User: A phenylalanine sits beside a tryptophan on the helical side of this site, on a GTP cyclohydrolase 1 type 2 homolog from Bacillota.

Target: MKIAEIISCLDKQGEWVNRSLTRDRLLIGDDEQEVNQVIVCWVATFDIIEKAINAKCHFIITHENPFYLESTLLPTNVRIAQHEKKALLEKNNIAVYRCHDLWDLYPEYGVRDQWAQLLKLNFEEAVQDSFIRIATDVNMSTLQLAKHITECIEPYFQYGIQIIGSQTKNIKRLGIGTGACTNIFEMCQKQVDACLVSDDGIDNWGAVQWAVDHHIPLLVVNHMTSEAAGMRGLKEYLNHQITGVEFIYEPNTYGIYNIGKDTSF

Starting minibinder: MSERDKEFIELAEKIEKAIKKRELEGYLADFAWQIVKQARYKARVGLKISDHTFEYLREFLEALESGKLEEFLRR

Co-folded model of the target and the binder:
Amino acid sequence: MKIAEIISCLDKQGEWVNRSLTRDRLLIGDDEQEVNQVIVCWVATFDIIEKAINAKCHFIITHENPFYLESTLLPTNVRIAQHEKKALLEKNNIAVYRCHDLWDLYPEYGVRDQWAQLLKLNFEEAVQDSFIRIATDVNMSTLQLAKHITECIEPYFQYGIQIIGSQTKNIKRLGIGTGACTNIFEMCQKQVDACLVSDDGIDNWGAVQWAVDHHIPLLVVNHMTSEAAGMRGLKEYLNHQITGVEFIYEPNTYGIYNIGKDTSF
Amino acid sequence: MSERDKEFIELAEKIEKAIKKRELEGYLADFAWQIVKQARYKARVGLKISDHTFEYLREFLEALESGKLEEFLRR
């Protein structure tokens, strides 16, 4: 199957997506190539590109931009690294397509809903234009909930999470978000007892201080971890929609190890 | 692009300009910039924007321009 035909399967659904604004596009490579194997990942690192080369895979679908940033005003070392990664892909005839805007809210299989599904909690019905999901009847302490989440995320190479605030509060309503769409204030306007956020949700002291002052515990995962299950969902979706092509999810982007002085590895 | 989609983009741009004119600090700045980030993203993904989302953003803008953002956050 041509890469262009695979992209068309995603882009046909993207017709309701604002194509003048979306970041979803072929980033590099020849879409007239025929392929029978595709790697799906959160971001195409050098290690993932090397796996594609070794497997003779010529198409990668990525969620995040593997070329670091989209600015032309980057430090010289960053621009050199962008060039090196692009040259490696071109030399090996590997195309890369970014599937980001379509997939963040794609019903059931997308980033938001797969994050909720991974947690094995009871959720309110998804709000069509909201990036937030609300779990109800959680009935765990913050610490119990953190241990539960830690078990759910280990398949995505995050080992441990952070808690900010009370470890003993009984949590009934949990707000969750993914990546950059993790808004503590919006979650709290939905009357949650705690928030599960990415590191984007704690990148500024103001939001964290506000949560502490209002007795809202924060449970924190990495941005990648909150979105990784959605990329597995994309792989599964494409395997259901397309015959004669093997879609392989690569879960190993990078490992995250939360280290305390009593931590044992 | 629908007339409603254009209206939403214009509202998000108006909010961003209003935030830039205010020297918000601390968590109020964080809250306000998260609103803009989410609005821009919704416009990019082409979602059908609900009447509730429009009303929320209009109320946010009114609160921002009248200096009542703290009250809006607590509702």

How do they meet?

Expert: All structures and outcomes here are computed, and none has been measured. The binder's second helix lays Tyr27, Asp30 and Phe31 against that phenylalanine, target Phe185, while its Tyr41, Arg44 and Val45 reach the target's loops. The binder's following loop meets target Asp129, and its last helices meet target Gln189.

User: What does S50T/L73R do?

Expert: Predicted affinity falls, and the binder has no reliable placement. Its loop residue Ser50 normally hydrogen-bonds to target Asp129, and Leu73, in helix 4, rests on target Phe185 and Trp210. A charge may suit those rings poorly, but either mutation could be responsible.

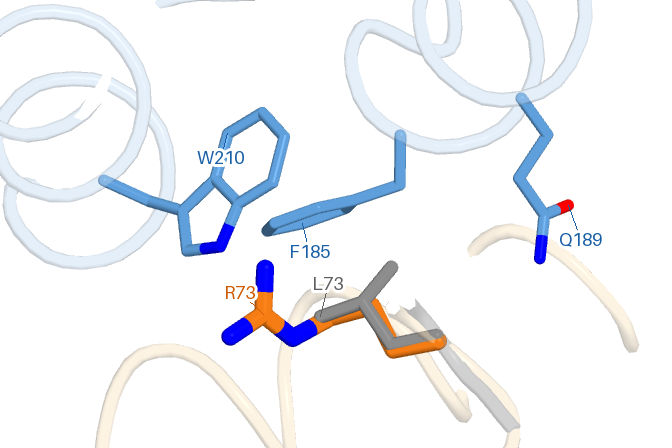
L73R is overlaid on the earlier pose near target Phe185, Gln189 and Trp210, with the old side chain gray, the new orange and the target blue. Only one of the repeated predictions is pictured each time, with dashes for its possible hydrogen bonds; only those that persist from model to model count as bonds in the text.

User: And D30S?

Expert: Computed binding goes up, making this the current lead. Serine keeps the contact with target Phe185 and the hydrogen bond to Asn204, loses a bond to Ala207's backbone, and touches Gly206. An uncharged residue may sit more comfortably beside the aromatic ring.

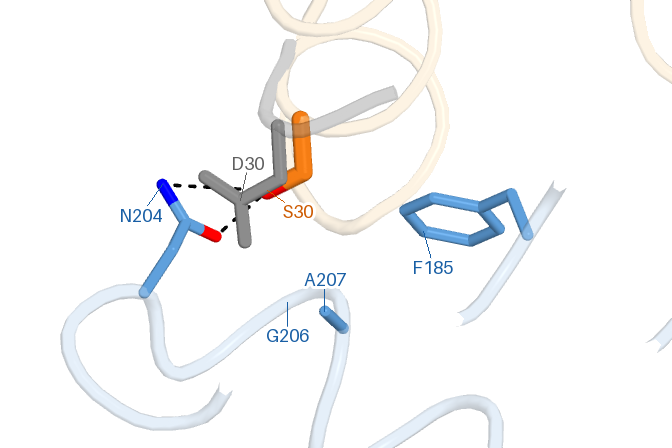
D30S is shown with target Phe185, Asn204, Gly206 and Ala207.

User: What about Y41W/L73F on that lead?

Expert: It is predicted to bind much worse, with no dependable pose. Binder Tyr41 hydrogen-bonds to target Asp104 and lies against Phe131, while binder Leu73 meets the aromatic patch. Both replacements are bulkier and may not fit, though their effects cannot be separated.

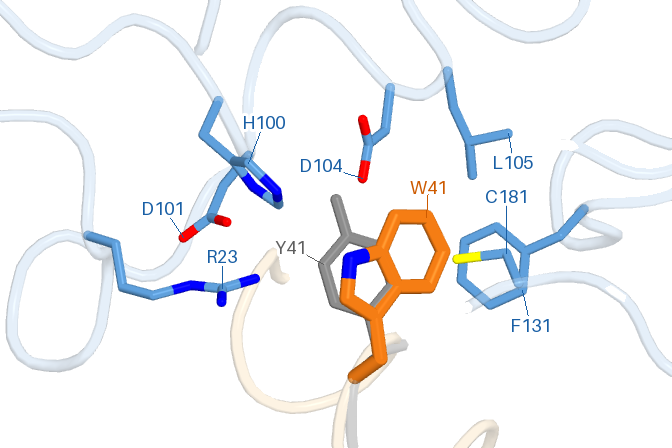
Y41W is overlaid on the earlier pose near target His100, Asp104 and Phe131.

User: Y27L/F31Q?

Expert: Computed binding drops sharply, and the placement becomes uncertain. Both original rings lie against target Phe185, and binder Tyr27 also reaches target Gly206 and Trp210. Leucine and glutamine probably cannot replace that broad aromatic surface.

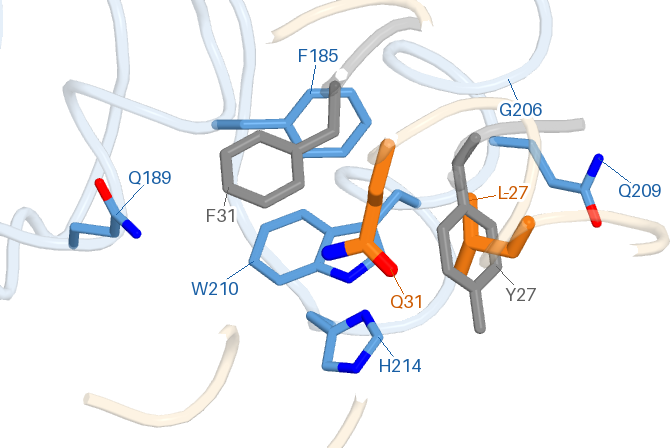
Y27L/F31Q appears beside target Phe185, Gly206 and Trp210.

User: How does R44Q fare?

Expert: It is less likely to bind, by the model. Binder Arg44 lies against target Arg23, so removing a like charge might seem helpful. Those contacts do not explain the loss, and the variant offers no trustworthy pose.

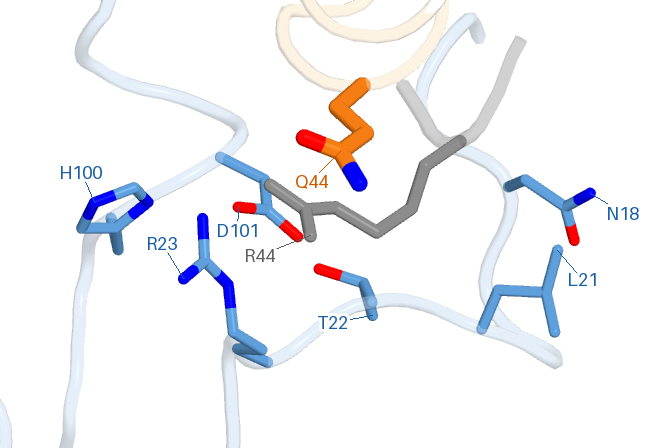
R44Q is overlaid on the earlier pose near target Leu21, Arg23 and Asp101.

User: And Y27S?

Expert: This is predicted to be strongly deleterious, leaving the binding geometry unresolved. The mutation isolates binder Tyr27, and serine is presumably too small to cover target Phe185, Gly206 and Trp210.

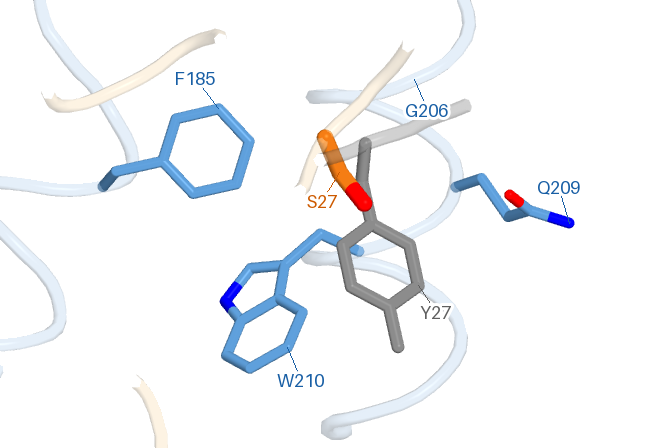
Y27S is overlaid on the earlier pose near target Phe185, Gly206 and Trp210.

User: What happens with F72M?

Expert: Predicted affinity falls, and no clear pose emerges. Binder Phe72, in helix 4, bonds to target Gln189 through its backbone, which methionine could also do. The ring may instead support the binder's fold.

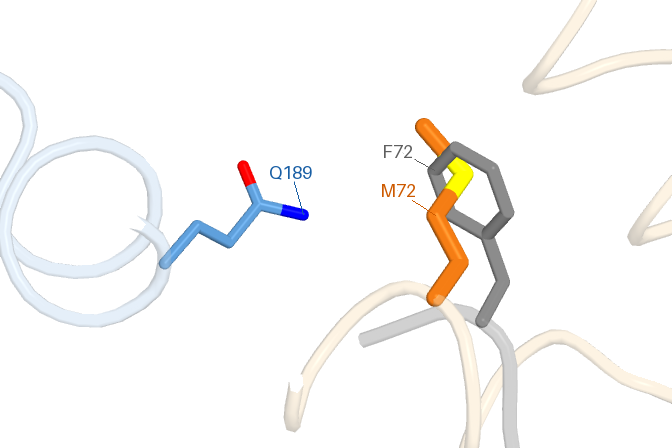
F72M is shown with target Gln189.

User: S50K?

Expert: Computed binding goes down steeply, with no settled arrangement. The backbone of binder Ser50 hydrogen-bonds to target Asp129. Lysine offers a complementary charge, but its length may disrupt that close approach.

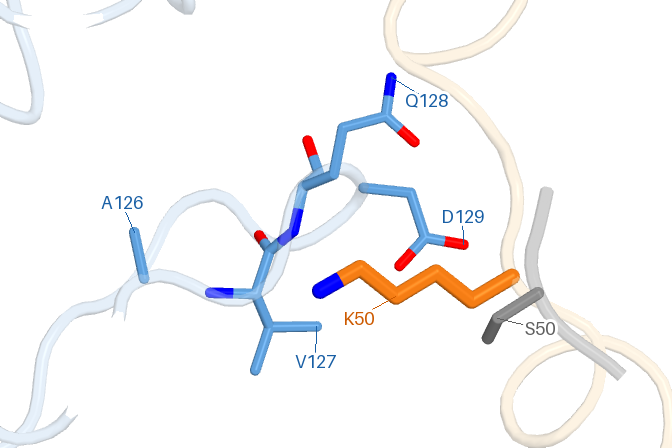
S50K is overlaid on the earlier pose near target Gln128 and Asp129.

User: What about S30D/I49L?

Expert: The model finds it far less likely to bind and cannot place it reliably. Binder Ser30, bonded to target Asn204, reverts to the less favored aspartate. Because the starting design accommodates aspartate, I49L probably adds to the loss, although this binder loop position only grazes target Asp129.

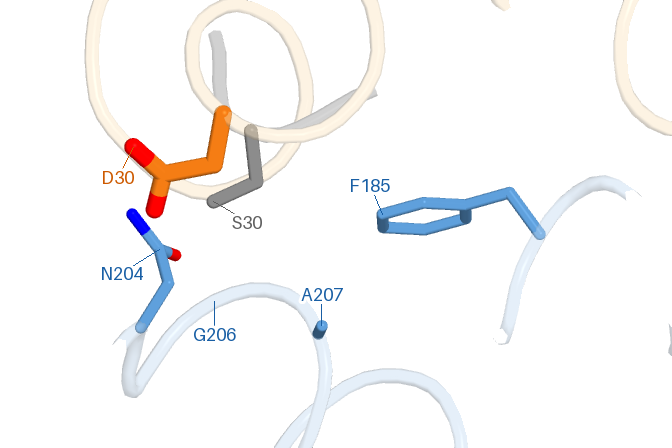
S30D is overlaid on the earlier pose near target Phe185 and Asn204.

User: And F31E/F72L?

Expert: Predicted affinity falls a long way, without a credible pose. A carboxylate replaces the binder ring lying on target Phe185, a likely mismatch. Binder Phe72, by target Gln189, also tolerates methionine poorly, so both mutations may contribute.

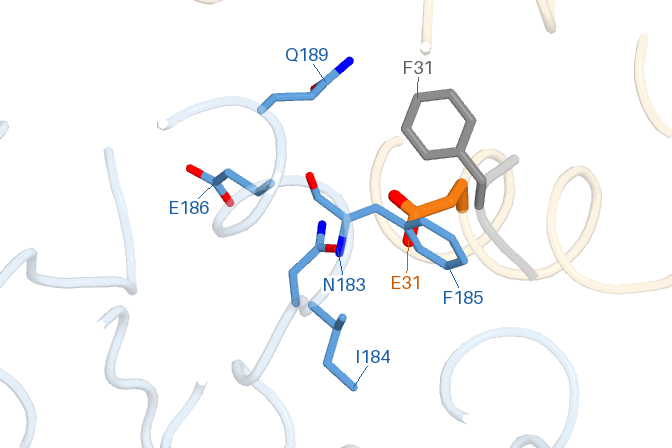
F31E is overlaid on the earlier pose near target Phe185 and Glu186.

User: How about Q38M/Y56E?

Expert: The pair is predicted to be highly deleterious, and its new contacts are uncertain. Binder Gln38, in helix 2, only brushes the target, whereas Tyr56, in helix 3, leans on and hydrogen-bonds to target Gln189. Losing the tyrosine is a plausible cause, but it is not isolated.

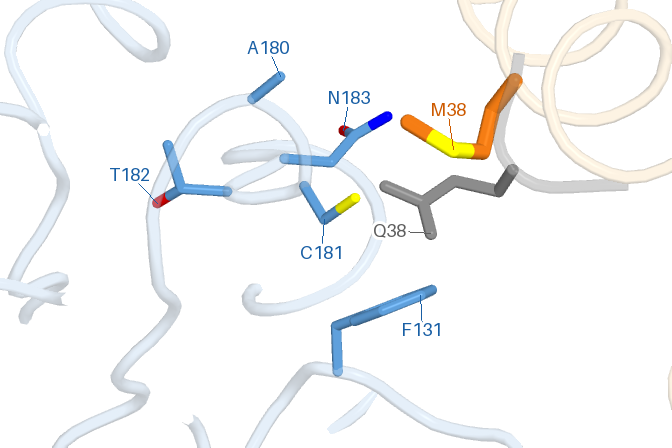
Q38M appears near target Phe131, Cys181 and Asn183.

User: Y27I/Y41K?

Expert: This design is predicted to bind far worse and finds no convincing position. It removes the binder's rings from both the target's Phe185 patch and its Asp104 and Phe131 region. Any attraction between lysine and aspartate apparently fails to compensate.

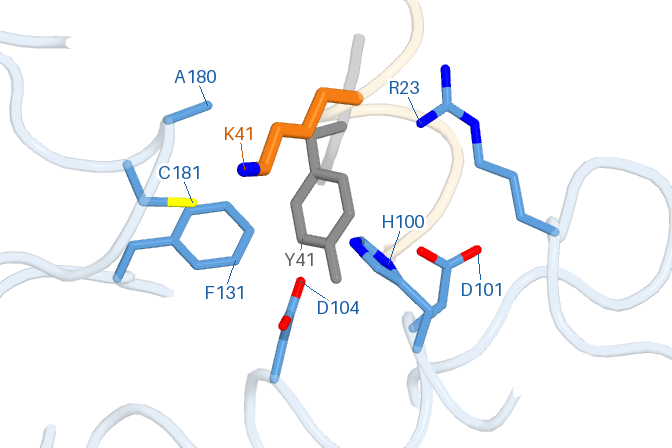
Y41K is shown among target His100, Asp101, Asp104 and Phe131.

User: What does V45I do?

Expert: Predicted affinity rises, and it joins D30S in the current lead. Isoleucine keeps the contact with target Asp101 and adds Trp16, while its backbone bond moves from target Val17 to Asn18. The extra carbon may fill spare room. Elsewhere, binder Lys48 gains a backbone bond to target Gln128, and binder Ser30 lets go of target Asn204 and Gly206.

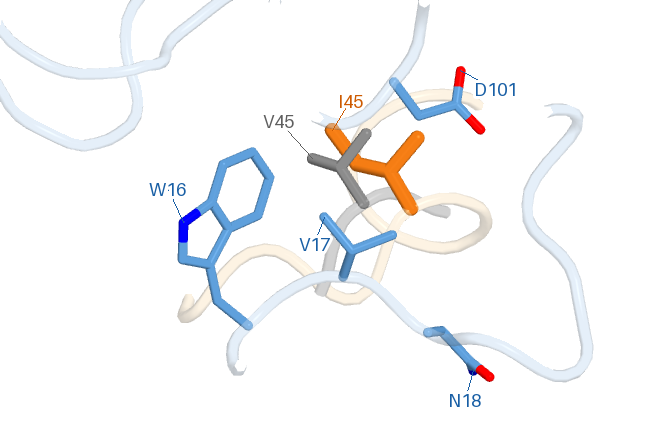
V45I appears with target Trp16, Val17, Asn18 and Asp101.

User: And Q34Y/I45S?

Expert: Computed binding goes down, and the pose shifts. In helix 2, binder Tyr34 trades glutamine's hydrogen bond to target Asn183 for one to Thr182's backbone. Binder Ser45 holds no lasting contact, and Tyr41 loses its bond to target Asp104 and its packing against Phe131. Gains such as a salt bridge from binder Lys37 to target Asp203 seem insufficient.

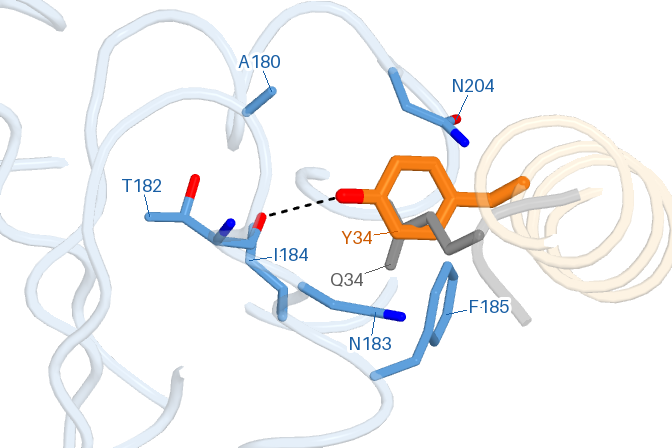
Q34Y is shown near target Thr182, Asn183 and Phe185.

User: What about S30T/L47V?

Expert: It is predicted to be beneficial and becomes the current lead. Binder Thr30 restores the hydrogen bond to target Asn204 while staying against Phe185. In the binder's loop, Val47 gives up target Trp16 but keeps Leu105 and Asp129. Binder Ile45 loses its backbone bond to target Asn18 and now reaches Leu105 and Phe131. Either mutation could supply the gain.

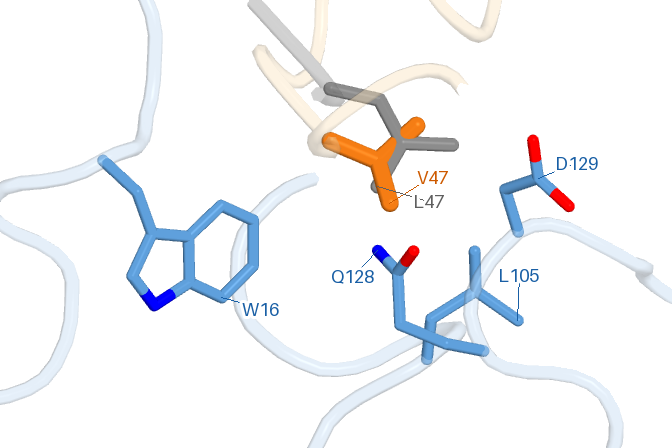
L47V appears beside target Trp16, Leu105 and Asp129.

User: Q38E/A43V?

Expert: By the model, this is more likely to bind, so both carry forward. Binder Glu38 settles against target Phe131 despite the like charge of nearby Glu186. Binder Val43, also in helix 2, hardly meets the target, much like alanine. The benefit may be indirect: binder Gln34 and Arg44 gain bonds to the backbones of target Ala180 and Asn18, respectively, although Gln34 leaves target Phe185.

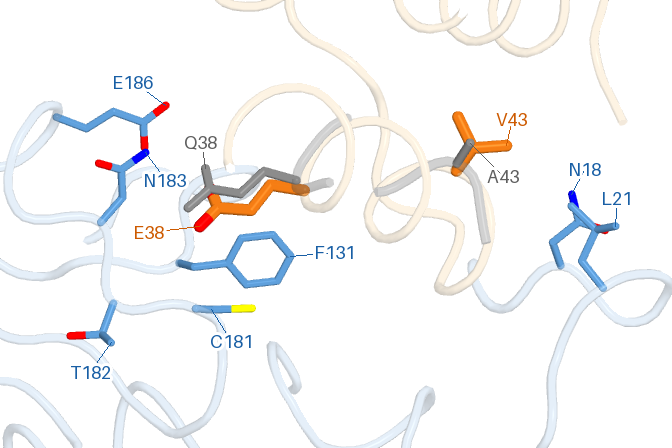
Q38E/A43V is shown with target Asn18, Leu21, Phe131 and Glu186.

User: And I35H?

Expert: Predicted affinity falls sharply. In helix 2, binder Ile35 rests against target Glu186, whereas histidine makes no consistent contact. Hydrogen bonds from binder Gln34 to target Ala180 and from binder Tyr41 to target His100 also disappear, suggesting that isoleucine helps seat the helix.

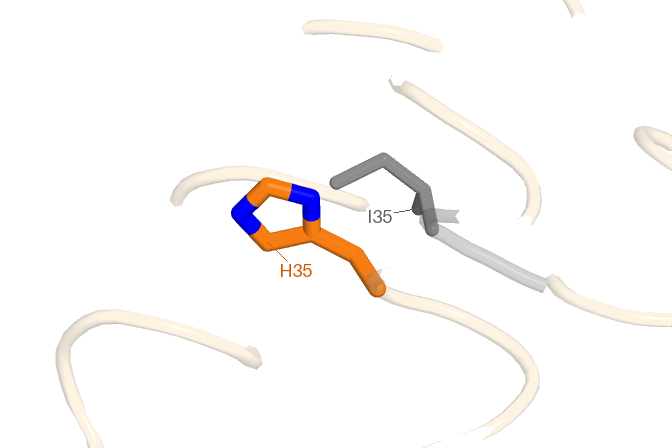
I35H is shown with the old binder overlaid on the new pose.

User: Which design comes out best?

Expert: The one carrying D30T/Q38E/A43V/V45I/L47V, which has a confidently modelled interface and is predicted to bind far better than the start.

Final minibinder: MSERDKEFIELAEKIEKAIKKRELEGYLATFAWQIVKEARYKVRIGVKISDHTFEYLREFLEALESGKLEEFLRR

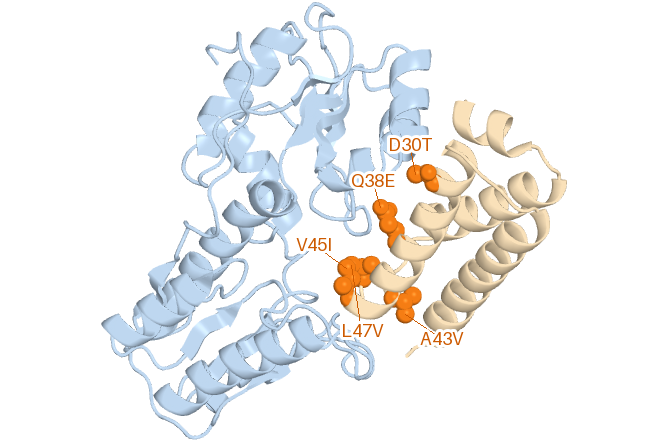
The final complex shows the target in pale blue and the binder in pale orange, with side chains that differ from the start as orange spheres.

User: So what does this target want from a binder?

Expert: The predictions favor hydrophobic cover for target Phe185 and Trp210, supplied by binder Tyr27, Phe31 and Leu73, with the clearest evidence for Tyr27. Beside them, binder position 30 suits a small, neutral hydroxyl side chain that can reach target Asn204.

Along the target's loops, they favor binder Tyr41 bonding to target His100 and Asp104, arginine at binder position 44, and branched hydrophobic residues at 45 and 47. Binder Ser50 holds target Asp129, binder Tyr56 and Phe72 meet target Gln189, and binder Ile35 rests on target Glu186.

They argue against shrinking binder Tyr27, putting lysine at 50 or histidine at 35, and, less certainly, placing charges against the aromatic patch. Charge alone is a poor guide, since the best design keeps both Glu38 and Arg44 near like charges on the target.